An acidic protein surface with exposed nonpolar groups poses a double problem: a binder must cover the nonpolar parts while leaving the nearby carboxylates either water or a polar partner. The target here, a DUF4240 domain-containing protein from Streptomycetaceae, presented such a site to a 65-residue minibinder. All structures and binding outcomes below were computed, and none was measured in an assay.

Target sequence: MGHGVTVSESSNEWQAWLNSLDARGRAAAESLRARFEALGAADAGDWAKSEICEDLPHLARFMLLRSLWRGPIGGWAEPEAIDQLPVAQRILAAGANKEDLARLARAVAYEAVCATLDELDTGSDVNVSGIDVGWRVMESAEDGAPTGRALSGLHEDLLAMDPSGRDGADLWQ

Starting binder sequence: MTPREREYARELLERLRRGAAQGVSWYNLMAARKEFRRAHPGLGWKVRRRVYEEAKARVFAELRA

This is the structural model for those sequences.
């Protein structure tokens, strides 16, 4: 409701860009947009356009970040997640608020996920000289083969992927 | 980086410094980066990436000192 002007402008911009592509390009763009939509992306067109125009693995990026919010971060909001931790049992027995403890667990999970994503993005142990071995996170094709497009800066979009739409605000309440 | 991108990196660095002053955490740093992106919606992903890497390197060097 109240989205007519914004939707119309976004639709016109998307359509104008589509019209700049040949028929194969339009089909690929619409297919990619539909995949982002199926995953729940509010800005599916923007994700698809950026992936195509900048040659970036945004679908894999989106799927991975979505999974991290649903699993390692959001999992701590499940009713019994905290109860299984012996340290949490002791803290609750001492009178702590269970909702606050769950919020702490989610905040620490977010911090750990971000730090891990930054380490993956760095791609090497910068404190070790003379050893060139590193690591890279790579998009996989449907058959499992690496596509050659590396995932980078994943932590930079993590807050925006908060399924509540509040950009992680409840982590810091 | 271009002179324009260096100006963006200096702005982002200042925002990261203010974020870290609220508490050294990934949440505070990423919230500051999010506000930077909101202030510059026309920047493409690759430009934002270069700008962020430059600012992050500087703020982490400052935090180590």
């Amino acid at each position: 409701m109240g989205h007519g002007v914004t939707v119309s402008e976004s639709s016109n911009e998307w359509q104008a860009w589509l019209n700049s592509l040949d028929a194969r390009g339009r089909a690929a763009a619409e297919s990619l947009r539909a995949r982002f939509e199926a995953l729940g992306a509010a800005d599916a067109g923007d994700w698809a356009k950026s992936e195509i125009c900048e040659d970036l693995p945004h679908l894999a990026r989106f799927m991975l970040l979505r999974s991290l919010w649903r699993g390692p971060i959001g999992g701590w909001a499940e009713p019994e997640a905290i109860d299984q931790l012996p340290v949490a049992q002791r803290i609750l027995a001492a009178g702590a608020n269970k909702e606050d403890l769950a919020r702490l667990a989610r905040a620490v999970a977010y911090e750990a996920v971000c730090a891990t994503l930054d380490e993956l993005d760095t791609g090497s142990d910068v404190n070790v000289s003379g050893i060139d071995v590193g690591w890279r996170v790579m998009e996989s094709a449907e058959d499992g083969a690496p596509t050659g497009r590396a995932l980078s800066g994943l932590h930079e979009d993590l807050l925006a992927m908060d399924p509540s739409g509040r950009d992680g605000a409840d982590l810091w309440q | 980086m271009t002179p324009r991108e260096r100006e963006y990196a200096r702005e982002l660095l200042e925002r990261l410094r203010r974020g870290a002053a609220q508490g050294v955490s990934w949440y505070n740093l990423m919230a500051a980066r999010k506000e930077f992106r909101r202030a510059h919606p026309g920047l493409g992903w690759k430009v934002r990436r270069r700008v962020y890497e430059e600012a992050k390197a500087r703020v982490f060097a400052e935090l180590r000192a």

The binder met the target mainly through its second and third helices. On helix 2, W26, Y27 and M30 lay against a patch that included target Y110, C114, H155, L159 and W172. Helix 3 ran past target E54, L56, D118, D121 and E156. Each trial mutated the running best, initially this design, and was compared with it.

Trial 1 made E53H in helix 3, where the glutamate lay near the like charge of target D121. Predicted binding was essentially unchanged, and the starting design stayed. The histidine found no steady partner, and relieving the apparent repulsion seemed to be worth little.

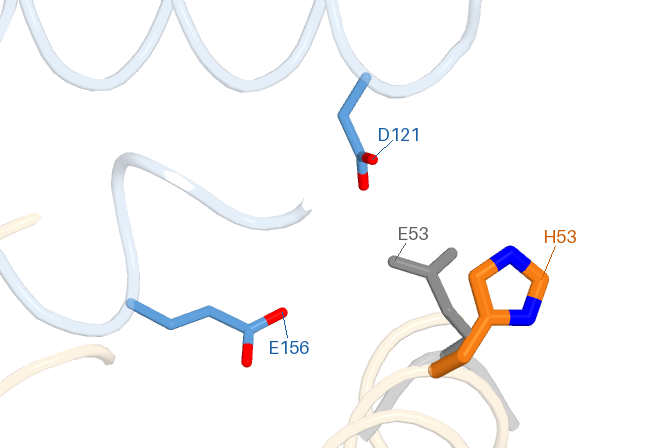
E53H near target D121 and E156, with the old side chain in gray, the new one in orange and target residues in blue. Each close-up shows one of several predicted models, with close polar atoms joined by dashes; some don't hold up in repeat predictions, and the text doesn't count them.

Trial 2 made K34Y in helix 2, replacing a lysine that lay against target D167 and formed a salt bridge with it. The variant was predicted to bind worse and was dropped. It could not be placed reliably on the target. A bulky ring may have fitted poorly here, so the loss of charge need not have been the cause.

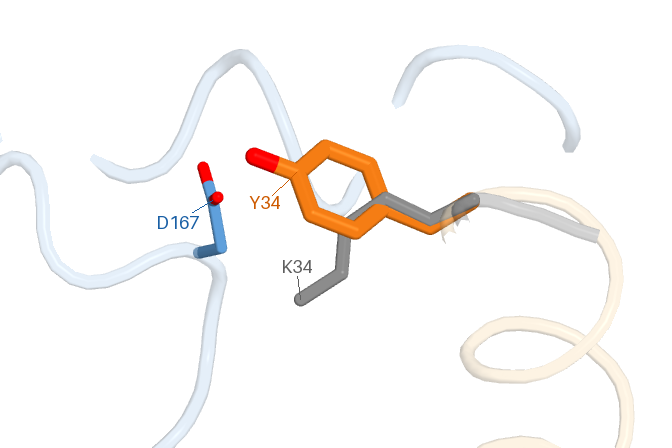
K34Y beside target D167, with the variant laid onto the earlier design's pose.

Trial 3 made G44T in the loop before helix 3, where glycine only grazed target E54. The predicted effect was positive, and T44 entered the running best. Threonine also made only slight contact with E54, so the contacts did not explain the gain. Being less flexible than glycine, it may have steadied the loop.

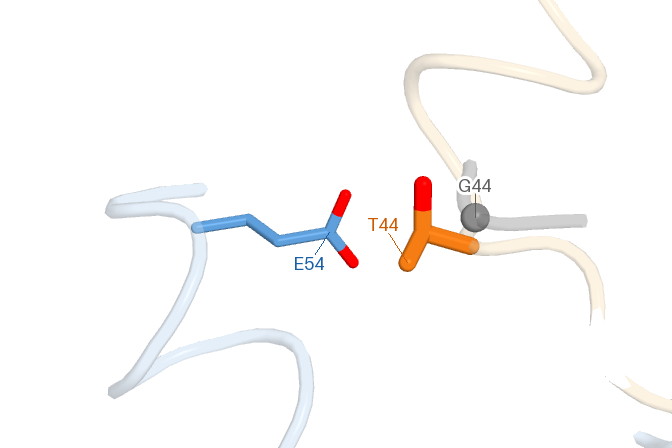
G44T beside target E54.

Trial 4 made M30L in helix 2, where methionine rested on target H155 and L159. The calculation disfavored the mutation, and M30 stayed. Leucine kept the contact with H155 but lost L159, which suggested that a shorter, branched side chain could not span both.

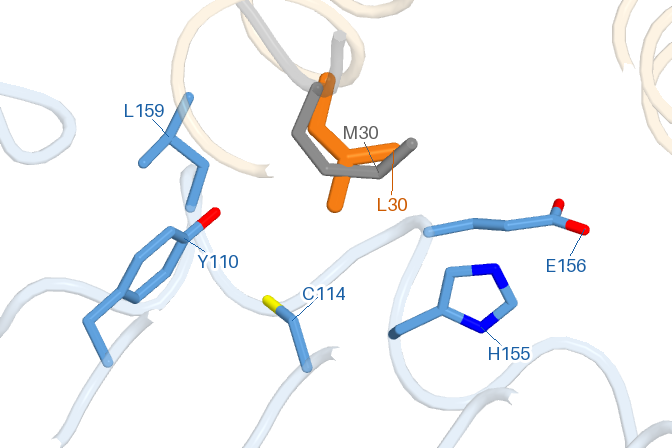
M30L among target Y110, C114, H155, E156 and L159.

Trial 5 combined A31F, at a helix 2 alanine that brushed target L159, with E53H, at the glutamate near target D121. The pair was predicted to bind far worse and was discarded. No dependable bound arrangement emerged. Because E53H alone had been neutral, suspicion fell on the phenylalanine, which may have been too large for position 31.

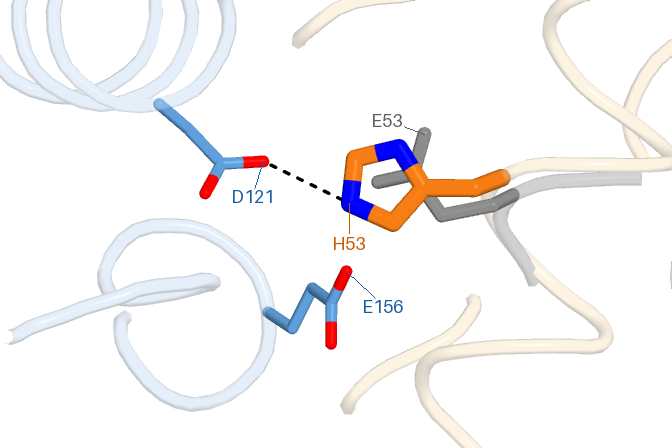
E53H, one of the two mutations, near target D121 and E156.

Trial 6 made R49H in helix 3. The arginine formed salt bridges with target D121 and E156 and lay against S152 and G153. The calculation favored the mutation, and it was carried forward. Histidine packed against target E156 and hydrogen-bonded to it, while binder W45 gained contact with target G153 and a hydrogen bond to D157. The compact ring may have let this helix settle more closely, outweighing the lost salt bridges.

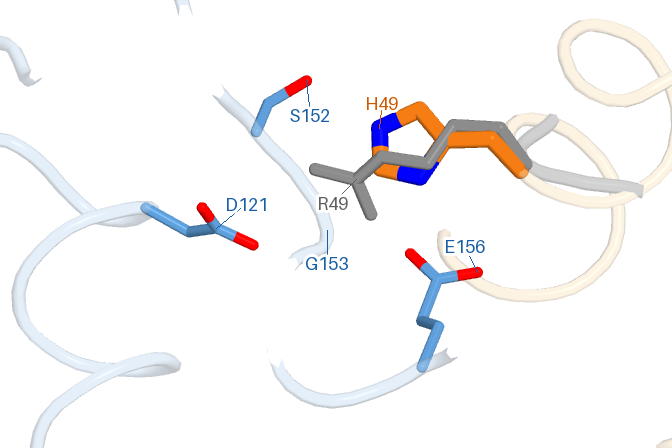
R49H with target D121, S152, G153 and E156.

Trial 7 made N28L in helix 2, where asparagine lightly touched target W172. The predicted effect was strongly negative, and N28 was retained. Leucine did pack against W172, but binder W45 lost its contact with target G153. The new packing may have shifted the binder, although these small changes hardly accounted for so large a penalty.

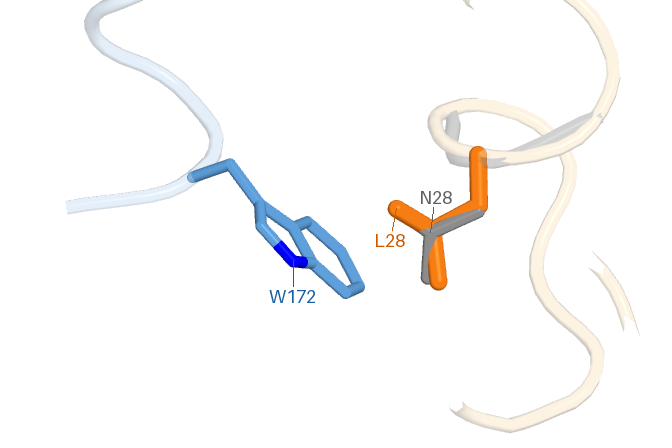
N28L beside target W172.

Trial 8 made Y27M in helix 2. The tyrosine nestled among target Y110, L159, G168, L171 and W172, with its backbone hydrogen-bonded to E111. The variant was predicted to bind far worse and was set aside. Its position on the target was too uncertain for contacts to be read. A slender, flexible methionine probably filled this broad hydrophobic site poorly.

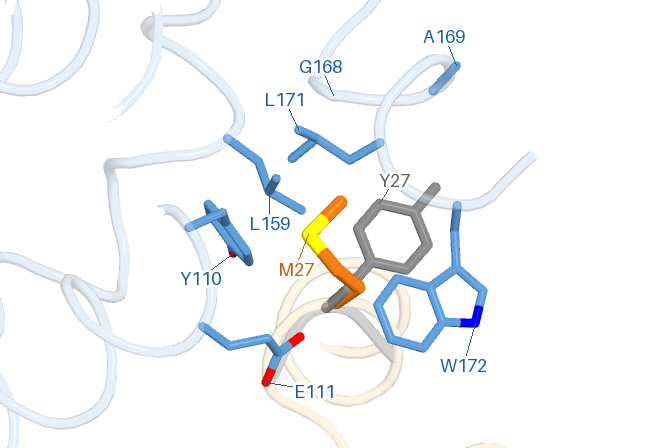
Y27M laid onto the earlier design's pose, among target residues including Y110, E111, L159 and W172.

Trial 9 paired W26F with P41D. The helix 2 tryptophan covered target C114, A115, D118 and H155 and made a backbone hydrogen bond to E111, whereas the loop proline had no lasting target contact. The calculation strongly disfavored the pair, and neither mutation was kept. The complex could not be modelled with confidence. A smaller ring may have covered too little, or losing proline may have loosened the loop, but the two effects could not be separated.

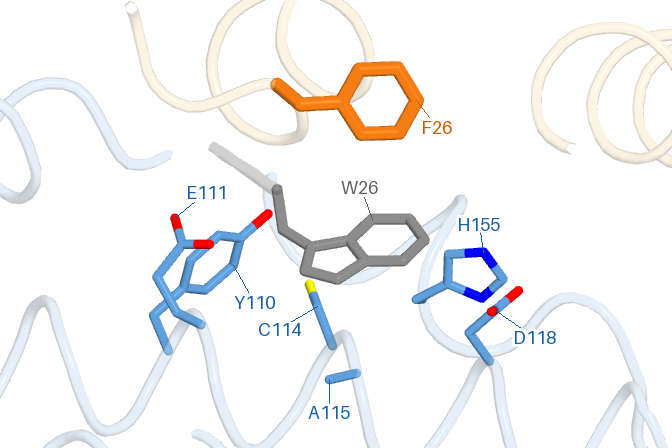
W26F laid onto the earlier design's pose, near target residues including C114, A115, D118 and H155.

Trial 10 made R33Y and R37K in helix 2. R33 met target E156 through packing, a salt bridge and a hydrogen bond to its backbone, while R37 only skimmed several target residues, including D157 and A160. The variant was predicted to bind better and became the running best. Y33 lay against E156 and hydrogen-bonded to it, and K37 bonded to the E156 backbone and formed a salt bridge with D157. Together they seemed to engage this acidic stretch more fully, though neither could be credited alone.

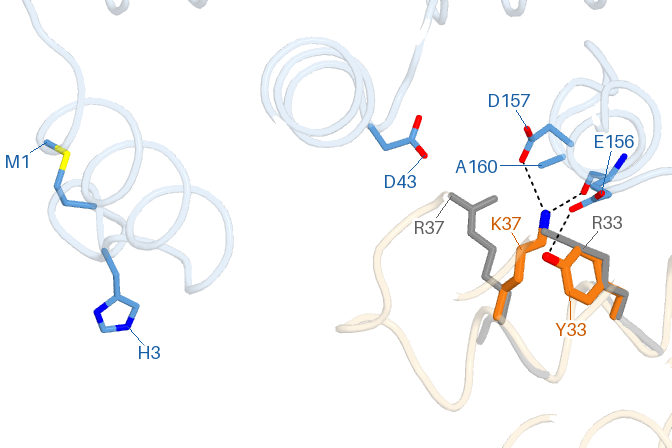
R33Y and R37K with target residues including E156, D157 and A160.

Trial 11 made A31V and K34N, also in helix 2. The alanine brushed target L159, and the lysine held its salt bridge to target D167. The predicted effect was positive, and both mutations were carried forward. Valine still only brushed L159, and asparagine made glancing contacts with target E156, L159, A160 and D167. These contacts left the gain unexplained, but the salt bridge was evidently dispensable in this setting.

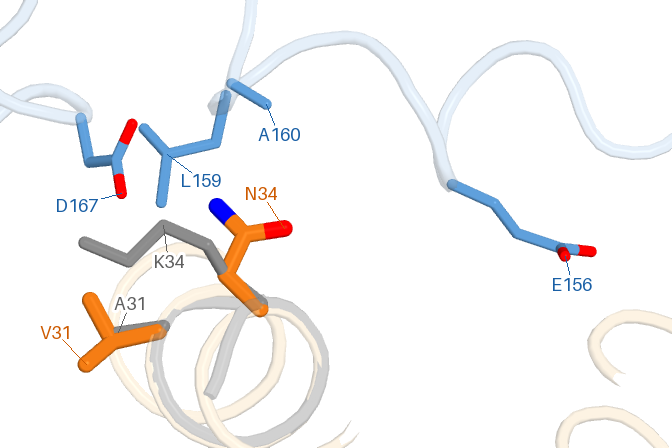
A31V and K34N near target E156, L159, A160 and D167.

Trial 12 made R48K and F60L in helix 3, where the arginine scarcely reached target D157 and the phenylalanine had no steady contact with the target. The calculation showed no clear preference, so the running best stood. Neither new side chain engaged the target, as might be expected at peripheral positions.

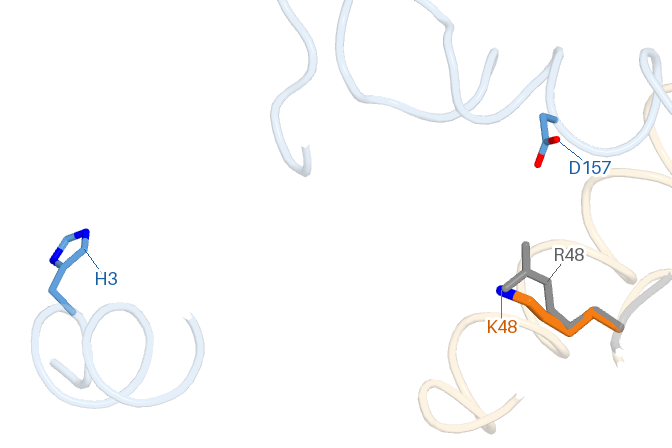
R48K with target H3 and D157.

Trial 13 made W26S, at the tryptophan lying across target C114, A115, D118 and H155. The variant was predicted to bind worse, and W26 stayed. Serine kept the backbone hydrogen bond to target E111 and added one from its side chain, but it packed only against C114. Binder M30 also lost contact with target H155. The added polar bond apparently could not replace the broad surface of the indole ring.

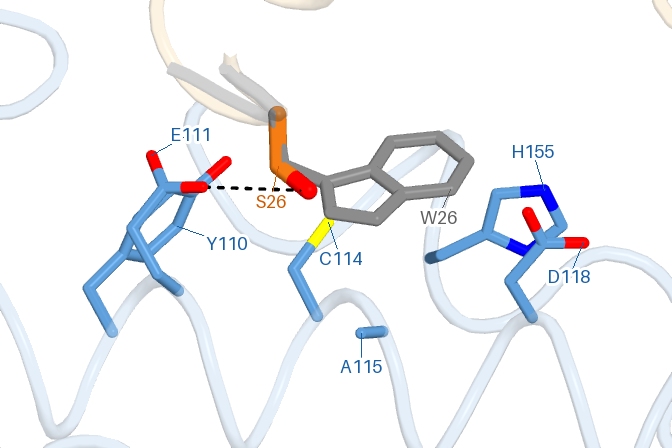
W26S among target Y110, E111, C114, A115, D118 and H155.

Trial 14 made S25T in the loop before helix 2, where serine rested against target W172. The predicted effect was neutral, and serine was retained. Threonine made the same contact, so its extra methyl group seemed to be accommodated without adding anything useful.

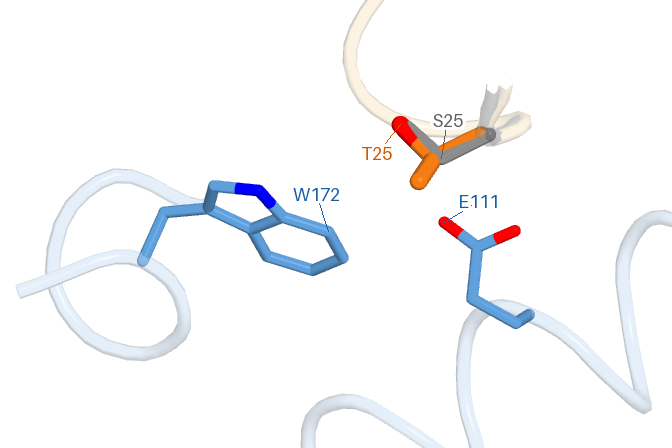
S25T beside target E111 and W172.

Trial 15 combined Y27L with E53Q. The tyrosine lay against target Y110, L159, G168 and W172, and the glutamate sat near the like charges of target D121 and E156. Predicted binding was about the same, and neither mutation was adopted. Leucine kept the backbone bond to target E111 and packed against Y110, L159, L171 and W172, while glutamine hydrogen-bonded to both D121 and E156. Binder S25 lost its contact with W172. Branched leucine may have filled the site better than methionine had, or the glutamine may have offset a loss.

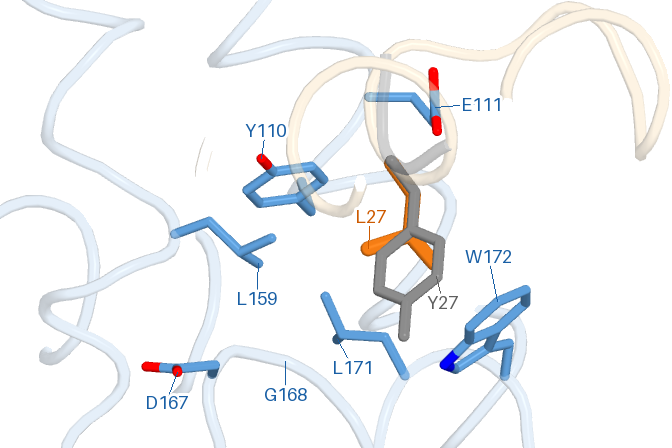
Y27L among target residues including Y110, L159, L171 and W172.

Trial 16 made N28W and M30V in helix 2, where the asparagine grazed target W172 and the methionine spanned target H155 and L159. The calculation disfavored the pair, and it was dropped. Tryptophan found no stable contact, valine reached only L159, and binder S25 lost its packing against W172. As with M30L, a shorter side chain covered only part of methionine's site, a plausible cause, although N28W could also have contributed.

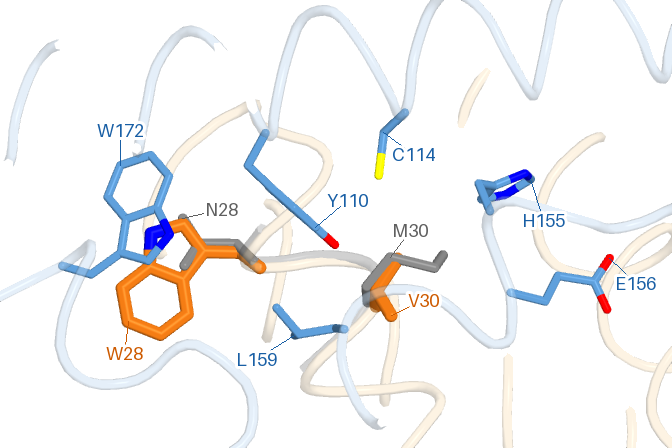
N28W and M30V with target residues including H155, L159 and W172.

Trial 17 made K46L and E53D in helix 3. The lysine lay against target E54 and L56, with hydrogen bonds to E54 involving each residue's backbone, and the glutamate faced target D121 and E156. The predicted effect was negligible, leaving the running best in place. Leucine kept the packing and the bond from its own backbone but lost the other bond, and binder T44 no longer packed against E54. Aspartate remained near the same like charges. Position 46 seemed to depend more on backbone and packing than on charge.

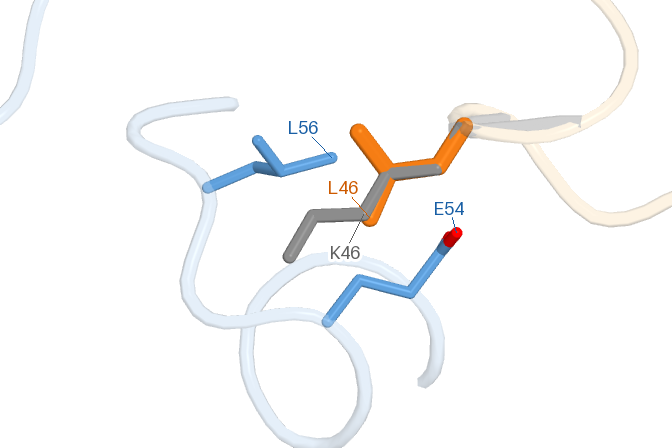
K46L beside target E54 and L56.

Trial 18 made Y33M in helix 2, replacing the tyrosine that lay against target E156 and hydrogen-bonded to it. The variant was predicted to bind about equally well, and Y33 stayed. Methionine hardly reached E156, and binder K37 lost its bond to that residue's backbone. These bonds may have added little net benefit, as often happens where water competes for polar groups.

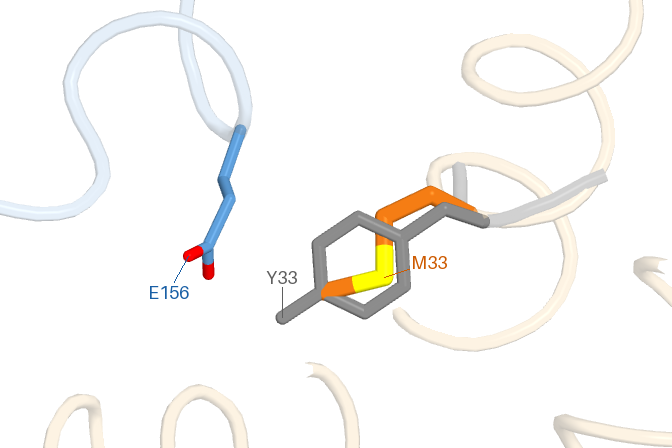
Y33M beside target E156.

The best design overall came from trial 11 and carried A31V, R33Y, K34N, R37K, G44T and R49H. It was predicted to bind far better than the starting design, and its interface was modelled with confidence.

Final binder sequence: MTPREREYARELLERLRRGAAQGVSWYNLMVAYNEFKRAHPGLTWKVRHRVYEEAKARVFAELRA

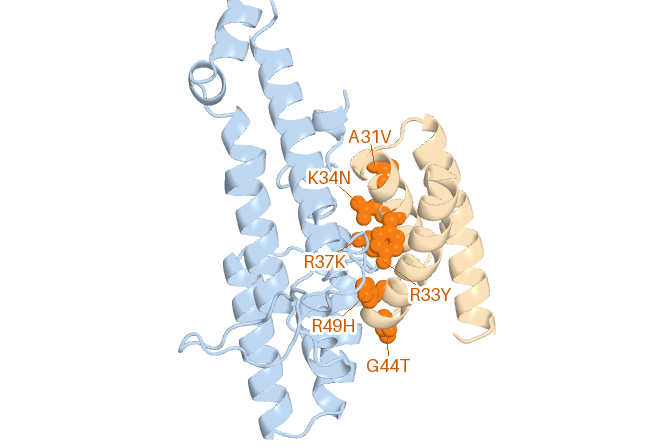
The whole final complex, with the target in pale blue, the binder in pale orange and side chains that differ from the start as orange spheres.

Against this target, the predictions favored a hydrophobic anchor on binder helix 2: a broad tryptophan at 26, a bulky side chain at 27 and a methionine at 30 long enough to span target H155 and L159. Tyrosine served at 27, and leucine was tolerated alongside E53Q. The backbones at 26 and 27 bonded to target E111. On helix 3, W45 formed a second anchor against target L56, H58, R61 and S152, while binder Y52 lay against target H155 and E156.

Around the acidic residues, the predictions appeared to favor well-placed polar groups over sheer positive charge. They preferred histidine at binder position 49, tyrosine at 33 together with lysine at 37, asparagine at 34 together with valine at 31, and threonine in the loop at 44. Binder R38 and K56 kept salt bridges to target D167 and D118, though their worth was untested, and no change at binder position 53 brought a clear predicted gain. The choices to avoid were shorter side chains at 26 or 30, methionine at 27, leucine at 28, tyrosine at 34 and, less certainly, large rings at 28 or 31.